# A minibinder against TolA, replacement by replacement

The binder covered an extended surface of the cell envelope biogenesis protein TolA from Methylobacteriaceae: exposed strand residues, neighboring loops, a proline-rich stretch and a charged helix. It was a 92-residue minibinder with three helices. All structures and outcomes here were model predictions, and none was tested by experiment.

Target sequence: MIHQREMATRQTRTRRPAAELAEKTDPQLKVFGMSVGFYDTVVAAPSQAAALRAWGTRQNLFKDGTARLVTEEKATKAALTQPGVVLRRPIGTKKPFGLDAGVPQIPDLPRSKPAAKKAPPKPVYRKALDRAEAELSRLESRRRSEQVNFDTRRRKLEAEEAEATSHFEEAQTRARERVEHTRRAYLEAGGKLET

Starting binder: MTEKELYEKLLLAFDAAFQRFHKEAYEAEIKGLASPEVNEEFLEQLEEEMDEIAERLYEENPEAGADEEDFEQYAEKFKKNYLKELRLLIIN

Modelled complex:
């Protein structure tokens, strides 16, 4: 019984991978921002390209100034706590940036005039009917486009098949002519066809 | 529901729809499935969904007292802005 000498190696608790600590502190993060819809957005990223990927675009939005570097202290502190995560706040507010940005400030609402007369009721369902008819028309148009696409693919396949058939028929004709020519030469040379 | 709350729900629902379609379009781009035709389909589908959102919110909340024409014009304006923003974000 000699194999019980394997010591449990002391994997000591005194060793920490330096790579783990380095991943938590990236001093090259910058904070970039742009407005989308009714929200200001910010993201901490090591580069403009990384910021664009976090926003979900390959368009260079920095070229025309749509996206830019952010220097506001509260925005940069918030973004740096969640690197690579897009945070939002309603435009025109000083609310904290976060993932769930709340109700936007609504641009100028239509104003009810106090002098509005008691007009006759409008046709209650006219716009709803128009929308339903447009939706049906759009659905039917989509189906027709889909059918045209299938018909186009079918015609292309049929053309390819017809071309292949034509090439075979030409090759077959040439092969038959060679057989006939060779058979004649064979017979002229004294060859015999056996059954 | 108040008239203001109706408009707030409209814009929140538009934003949620925009976020979802933007995510889907970008995922298609990353997977190499995007094309000008696929991107136009995303834009068309977002437009259809925003039209449905506006109609449903208006019809389900008559107590808000919003004028139908004013609400539709407001919704149309912001729908167009979101479609423009989505087009700017996707590769075309």
């Amino acid at each position: 019984m000699i194999h019980q000498r394997e010591m449990a190696t002391r994997q000591t608790r005194t060793r920490r991978p330096a790579a783990e600590l380095a991943e938590k502190t990236d001093p090259q993060l910058k904070v970039f921002g742009m407005s989308v819809g009714f929200y200001d957005t910010v993201v901490a990223a090591p580069s403009q390209a990384a910021a664009l990927r976090a926003w979900g675009t390959r368009q260079n939005l920095f070229k025309d100034g749509t996206a830019r570097l952010v220097t506001e202290e509260k925005a940069t502190k918030a973004a740096l706590t969640q690197p690579g995560v897009v945070l939002r706040r309603p435009i025109g507010t000083k609310k904290p940036f976060g993932l769930d940005a709340g109700v936007p400030q609504i641009p100028d609402l239509p104003r009810s005039k106090p002098a509005a007369k008691k007009a006759p009721p409008k046709p209650v369902y006219r716009k709803a009917l128009d929308r339903a008819e447009a939706e049906l028309s759009r659905l039917e148009s989509r189906r027709r486009s889909e059918q045209v696409n299938f018909d186009t693919r079918r015609r292309k396949l049929e053309a390819e098949e017809a071309e292949a058939t034509s090439h075979f028929e030409e090759a077959q004709t040439r092969a038959r002519e060679r057989v006939e020519h060779t058979r004649r030469a064979y017979l002229e040379a004294g060859g015999k066809l056996e059954t | 529901m108040t008239e203001k709350e109706l408009y707030e729900k409209l814009l929140l629902a538009f934003d949620a729809a925009f976020q979802r379609f933007h995510k889907e379009a970008y995922e298609a781009e990353i997977k190499g499935l995007a094309s000008p035709e696929v991107n136009e389909e995303f834009l068309e589908q977002l437009e259809e969904e925003m039209d449905e959102i506006a109609e449903r919110l208006y019809e389900e909340n008559p107590e808000a007292g919003a004028d139908e024409e004013d609400f539709e014009q407001y919704a149309e304006k912001f729908k167009k802005n979101y479609l423009k923003e989505l087009r700017l974000l996707i590769i075309n």

Each variant was compared with the incumbent, the best design up to that point. Residues belong to the binder unless marked as TolA's.

## Variant 1: p.Phe18Gly and p.Ile90Thr

Phe18, in helix 1, rested on TolA Val36, while Ile90, in helix 3, grazed TolA Gln59. With these replacements, the binder was predicted to bind about as strongly. Gly18 lost the contact, but the binder shifted, bringing Phe14 and Asp15 onto TolA Phe38, which perhaps compensated.

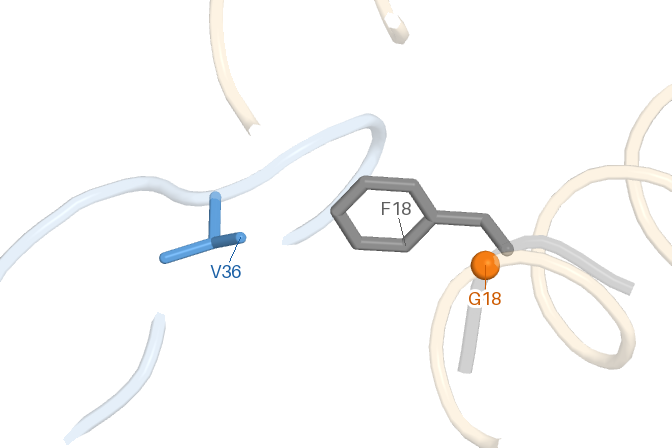
Here p.Phe18Gly is shown beside TolA Val36, with the old side chain gray, the new residue orange and the target blue. Throughout, dashed lines are the polar contacts of just the one model drawn; the discussion ignores those that don't recur across predictions.

## Variant 2: p.Glu41Met and p.Glu59Asp

These helix 2 glutamates only brushed TolA Arg142 and Ala128, respectively. The pair seemed not to matter for predicted binding. Neither new residue held a contact, so probably little had been at stake.

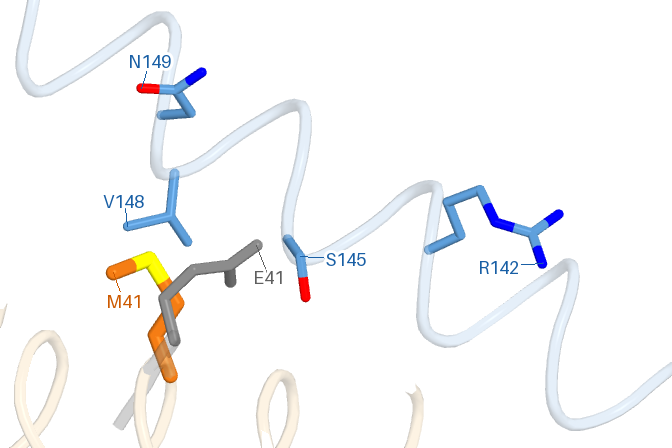
The site of p.Glu41Met is shown with TolA Arg142, Ser145, Val148 and Asn149.

## Variant 3: p.Lys31Ala

Lys31, in helix 1, had no lasting contact with TolA. This variant was a tighter predicted binder and became the incumbent. Ala31 made no contact either, leaving the gain unexplained by the interface, although alanine does favor helices.

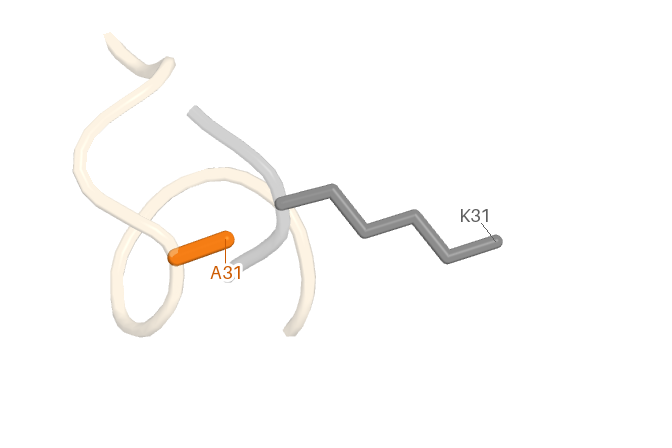
The site of p.Lys31Ala is shown, with no target residue near enough to draw.

## Variant 4: p.Glu8Phe, p.Phe18Ile and p.Asp67Tyr

Glu8, in helix 1, lay against TolA Val103 and Ile106, and Phe18 against TolA Val36. Asp67, in a loop, skimmed TolA Lys122. So altered, the binder was expected to bind far less strongly. No reliable placement emerged, so no new contacts could be read.

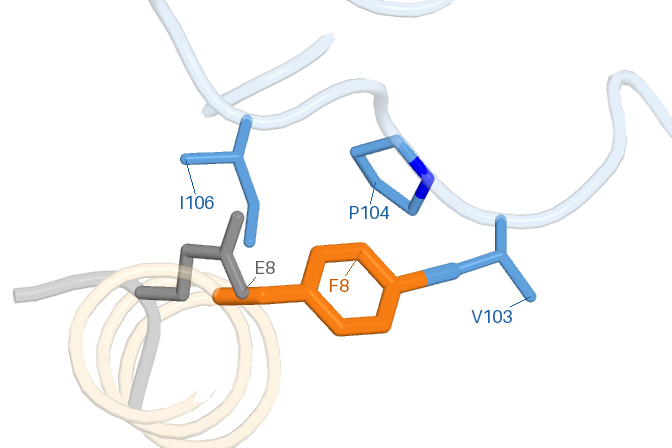
The site of p.Glu8Phe is shown with TolA Val103, Pro104 and Ile106.

## Variant 5: p.Glu8Ile, p.His22Met and p.Leu89Asn

Glu8 touched TolA Val103 and Ile106. His22, in helix 1, hydrogen-bonded to the backbone of TolA Gly56, and Leu89, in helix 3, packed and bonded to TolA Thr57. The combination seemed to hurt predicted binding badly. Again the placement was uncertain. Methionine could not reproduce histidine's hydrogen bond, but losing Glu8, as in variant 4, was also a plausible cause.

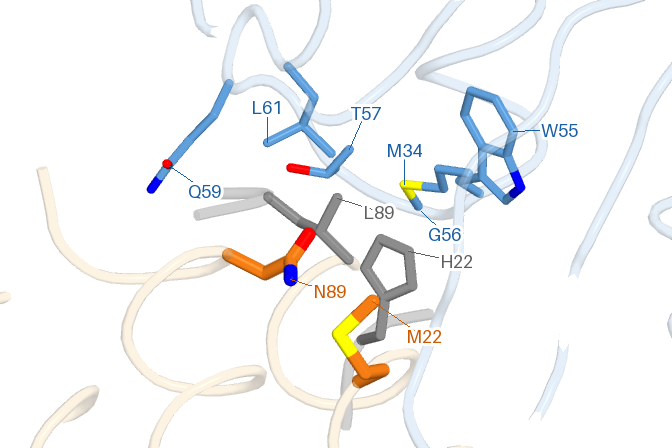
The sites of p.Leu89Asn and p.His22Met are shown with TolA Met34, Trp55, Gly56, Thr57, Gln59 and Leu61.

## Variant 6: p.Lys4Met and p.Glu69Asp

Lys4, in helix 1, grazed TolA Ile106, and Glu69, in helix 3, had no steady partner. The result was modelled as about as tight a binder as the incumbent. Met4 packed against TolA Leu109 and Asp69 formed a salt bridge with TolA Lys127, while Glu55 left TolA Arg131, possibly offsetting these additions.

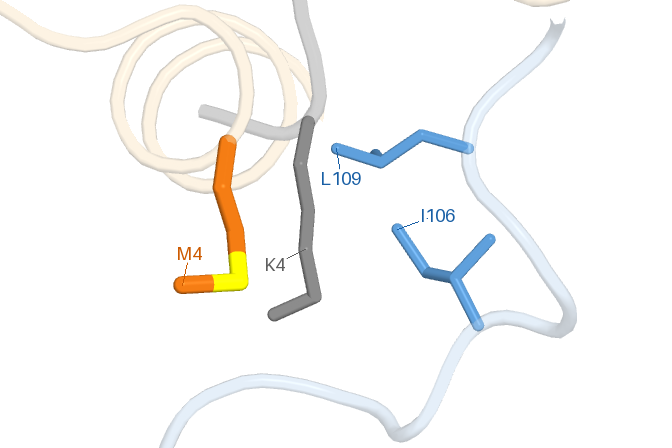
The site of p.Lys4Met is shown with TolA Ile106 and Leu109.

## Variant 7: p.Glu24Gln, p.Glu48Arg and p.Leu86Phe

These residues, one per helix, lacked stable target contacts in the incumbent. With all three replaced, the binder was predicted to bind more strongly, and it became the incumbent. Only Arg48 reached the target, lightly touching TolA Glu135, while Asp67 gained a salt bridge to TolA Lys113. A positive charge plausibly suited the nearby glutamate, but its contribution was not isolated.

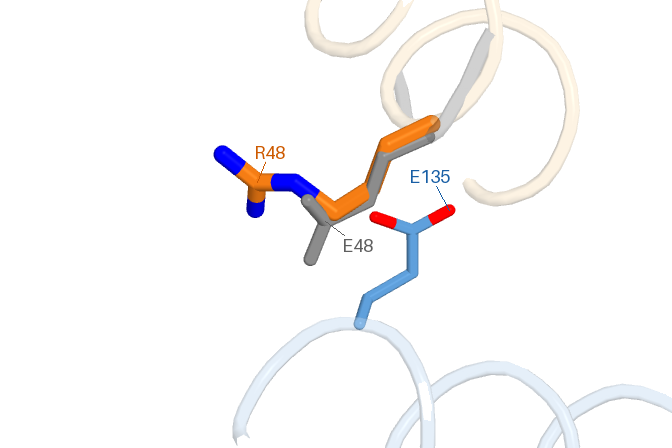
The site of p.Glu48Arg is shown with TolA Glu135, with the old binder overlaid on the new pose.

## Variant 8: p.Glu29Gln and p.Asn81Ile

Glu29, in helix 1, formed a salt bridge with TolA Arg58, and Asn81, in helix 3, leaned on TolA Phe38. The pair seemed to help predicted binding and was carried forward. Gln29 still packed against the arginine, without the charge pairing. Ile81 offered the aromatic ring a nonpolar partner, a likely but unproven source of the gain.

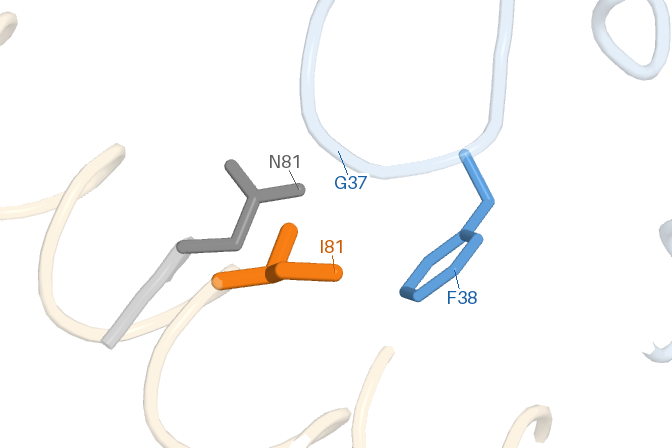
The site of p.Asn81Ile is shown with TolA Gly37 and Phe38.

## Variant 9: p.Asp70Pro, p.Phe78Tyr and p.Leu89Phe

Along helix 3, Asp70 brushed TolA Pro110, Phe78 nestled against TolA Phe38 and Ile106, and Leu89 met TolA Thr57. This variant was a far looser predicted binder. Phe89 added contacts with TolA Met34, Val36 and Leu61, but Tyr78 traded TolA Ile106 for Pro107, and Tyr74 lost backbone bonds to TolA Asp108 and Leu109. The added hydroxyl or the helix proline may have disturbed that region.

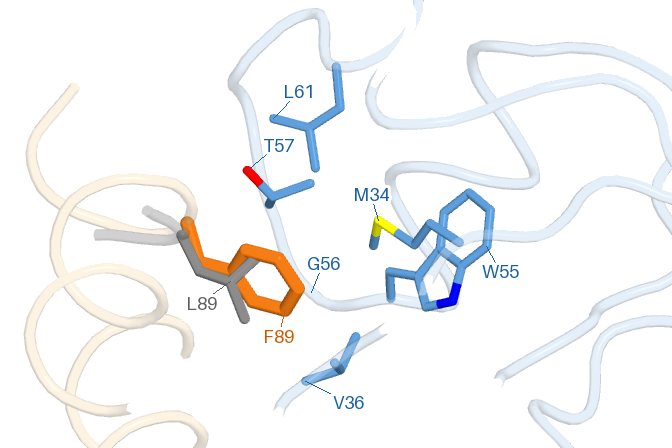
The site of p.Leu89Phe is shown with TolA Met34, Val36, Trp55, Gly56, Thr57 and Leu61.

## Variant 10: p.Glu55Tyr, p.Tyr74Leu and p.Leu88Tyr

Glu55, in helix 2, touched TolA Tyr125 and Ala128. In helix 3, Tyr74 hydrogen-bonded to the TolA backbone from Pro107 to Leu109, and Leu88 met TolA Leu61. With these changes, the binder was expected to bind less strongly. The pose moved, Tyr55 met TolA Arg131, and Tyr88 bonded to TolA Asp64 and Thr66. Leu74, lacking a hydroxyl, merely skimmed the loop, which probably outweighed those new contacts.

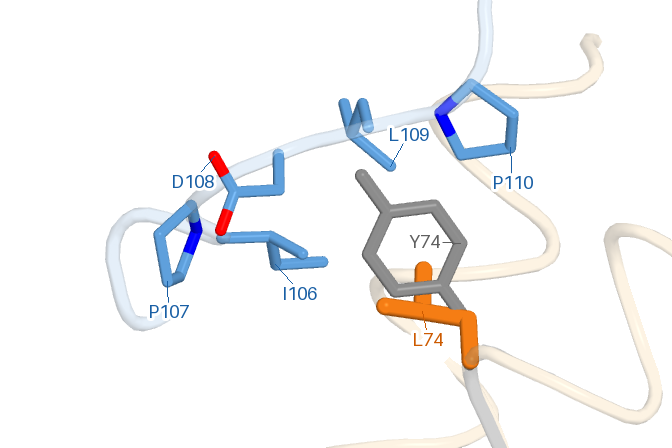
The site of p.Tyr74Leu is shown with TolA Ile106 through Pro110, with the old binder overlaid on the new pose.

## Variant 11: p.Glu72Asp, p.Lys77Tyr and p.Leu88Ile

In helix 3, Glu72 lay against TolA Tyr125 and Lys127, Lys77 grazed TolA Pro107, and Leu88 touched TolA Leu61. The set seemed to make no difference to predicted binding. Asp72 formed a salt bridge with TolA Lys127, Tyr77 covered TolA Phe38, Pro107 and Leu109, and Ile88 kept its partner. Losses elsewhere, including Tyr74's bond to TolA Asp108, may have cancelled any benefit.

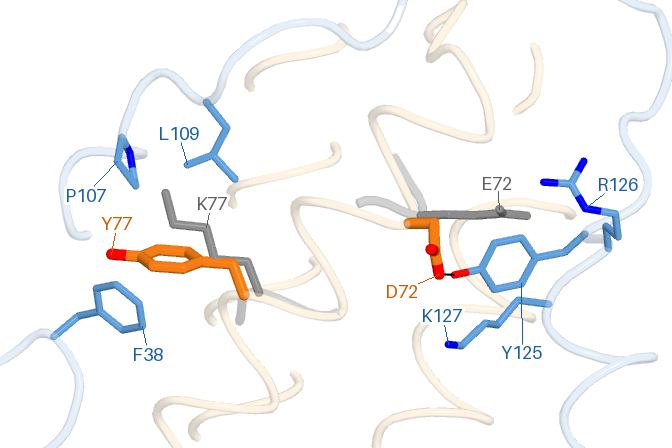
The sites of p.Glu72Asp and p.Lys77Tyr are shown with TolA Phe38, Pro107, Leu109, Tyr125, Arg126 and Lys127.

## Variant 12: p.Glu44Asp

Glu44, in helix 2, formed a salt bridge with TolA Arg142. The variant was computed to be about as tight a binder as the incumbent. The shorter aspartate lost the bridge, and those from Arg48 to TolA Glu135 and Asp51 to TolA Arg131 also disappeared, suggesting that these pairings contributed little.

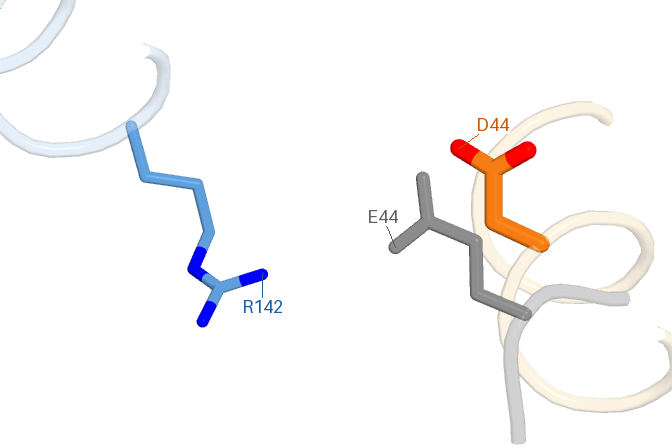
The site of p.Glu44Asp is shown with TolA Arg142.

## Variant 13: p.Ile30Val, p.Gln73Lys and p.Lys80Arg

Ile30, in helix 1, and Gln73 and Lys80, in helix 3, had no persistent target contacts. After replacement, the binder was predicted to bind about as strongly. The new residues also stayed clear of TolA, consistent with that result.

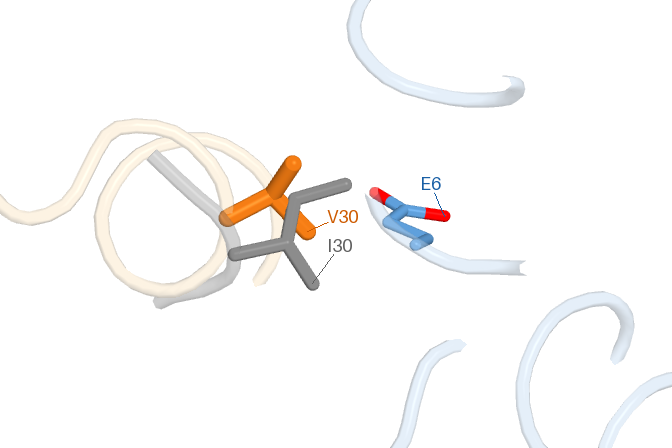
The site of p.Ile30Val is shown with TolA Glu6.

## Variant 14: p.Tyr7Lys and p.Lys77Tyr

Tyr7, in helix 1, rested on TolA Leu109, and Lys77 grazed TolA Pro107. Together the replacements seemed to help predicted binding, giving a new incumbent. Lys7 only brushed TolA Ile106, while Tyr77 spread across TolA Phe38, Pro107 and Leu109. Gln73 now packed on TolA Leu109 and bonded to the backbone of TolA Pro110, although Tyr74 lost some contacts. The new ring plausibly suited this nonpolar patch, but it had brought no net gain in variant 11, so its benefit may have depended on the accompanying changes.

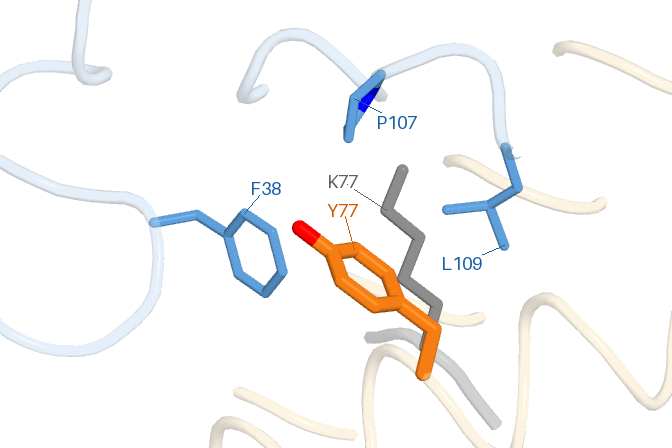
The site of p.Lys77Tyr is shown with TolA Phe38, Pro107 and Leu109.

## Variant 15: p.Tyr26Asn and p.Phe78Val

Tyr26, in helix 1, covered TolA Gly56 and Thr57, while Phe78 spanned TolA Phe38 and Ile106. This variant was a looser predicted binder. Asn26 kept only TolA Gly56 and Val78 only TolA Phe38, while Gln73 and Tyr74 lost their backbone bonds to the target. Either smaller side chain could have left the interface underfilled.

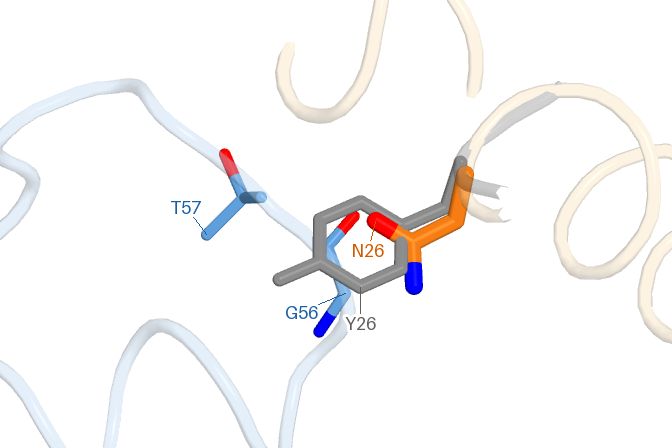
The site of p.Tyr26Asn is shown with TolA Gly56 and Thr57, with the old binder overlaid on the new pose.

## Variant 16: p.Phe78Trp

Phe78 sat against TolA Phe38 and Ile106. With this replacement alone, the binder was predicted to bind far less strongly. Trp78 exchanged TolA Ile106 for Pro107, the pose moved, and Gln73 and Tyr74 again lost their backbone bonds. Tyrosine, valine and tryptophan had all lost TolA Ile106, suggesting that the site suited phenylalanine's particular size and shape.

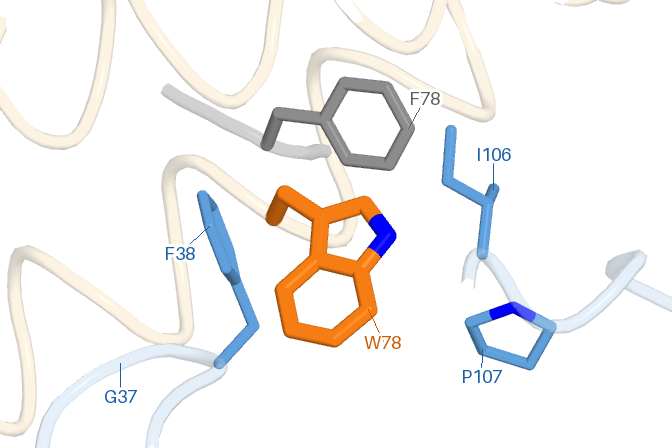
The site of p.Phe78Trp is shown with TolA Gly37, Phe38, Ile106 and Pro107.

## Variant 17: p.Glu41Tyr, p.Gln73Ala and p.Tyr77Phe

Glu41 brushed TolA Arg142, Gln73 engaged TolA Leu109 and Pro110, and Tyr77 covered TolA Phe38, Pro107 and Leu109. The combination seemed to hurt predicted binding severely. In a shifted pose, Tyr41 met TolA Arg144, Ala73 lost contact, Phe77 kept only TolA Leu109, and several helix 1 contacts vanished. A weakened hold on the proline-rich loop was a plausible cause, though no replacement was isolated.

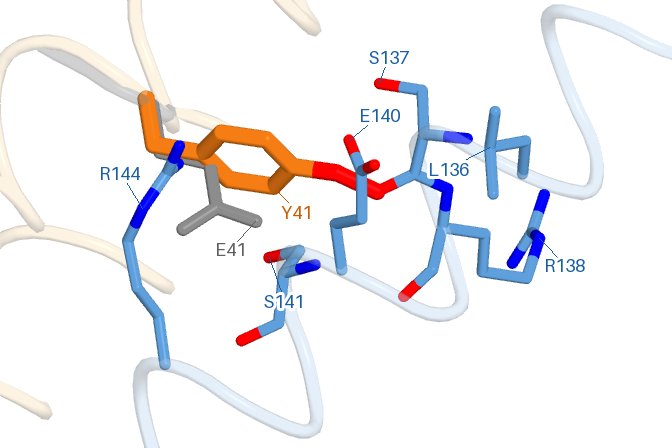
The site of p.Glu41Tyr is shown with TolA Leu136, Ser137, Arg138, Glu140, Ser141 and Arg144, with the old binder overlaid on the new pose.

## The resulting design

Variant 14 was the best overall, with a confidently modelled interface and far better predicted binding than the start. It carried p.Tyr7Lys, p.Glu24Gln, p.Glu29Gln, p.Lys31Ala, p.Glu48Arg, p.Lys77Tyr, p.Asn81Ile and p.Leu86Phe.

Final binder: MTEKELKEKLLLAFDAAFQRFHKQAYEAQIAGLASPEVNEEFLEQLEREMDEIAERLYEENPEAGADEEDFEQYAEYFKKIYLKEFRLLIIN

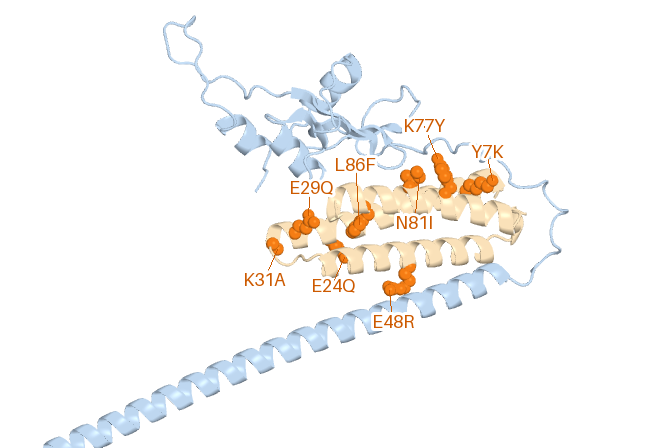
The final complex is shown with TolA pale blue, the binder pale orange and the side chains that differ from the start as orange spheres.

## What TolA wanted from a binder

The predictions favored closely fitted packing around TolA Phe38 and the loop from Ile106 to Pro110. Phenylalanine at binder position 78 had the clearest support. The best design surrounded it with nonpolar Leu11 and Ile81, aromatic Tyr77 and Tyr82, and Gln73 and Tyr74, which hydrogen-bonded to the loop's backbone.

With less certainty, they favored keeping Glu8 against TolA Val103 and Ile106, and a hydrogen-bonding His22, an aromatic Tyr26 and an aliphatic Leu89 at TolA Gly56 and Thr57. Salt bridges to the charged helix appeared dispensable. The predictions argued against resizing Phe78, removing hydrogen-bonding groups beside the proline-rich loop, or adding peripheral contacts at the expense of this central patch.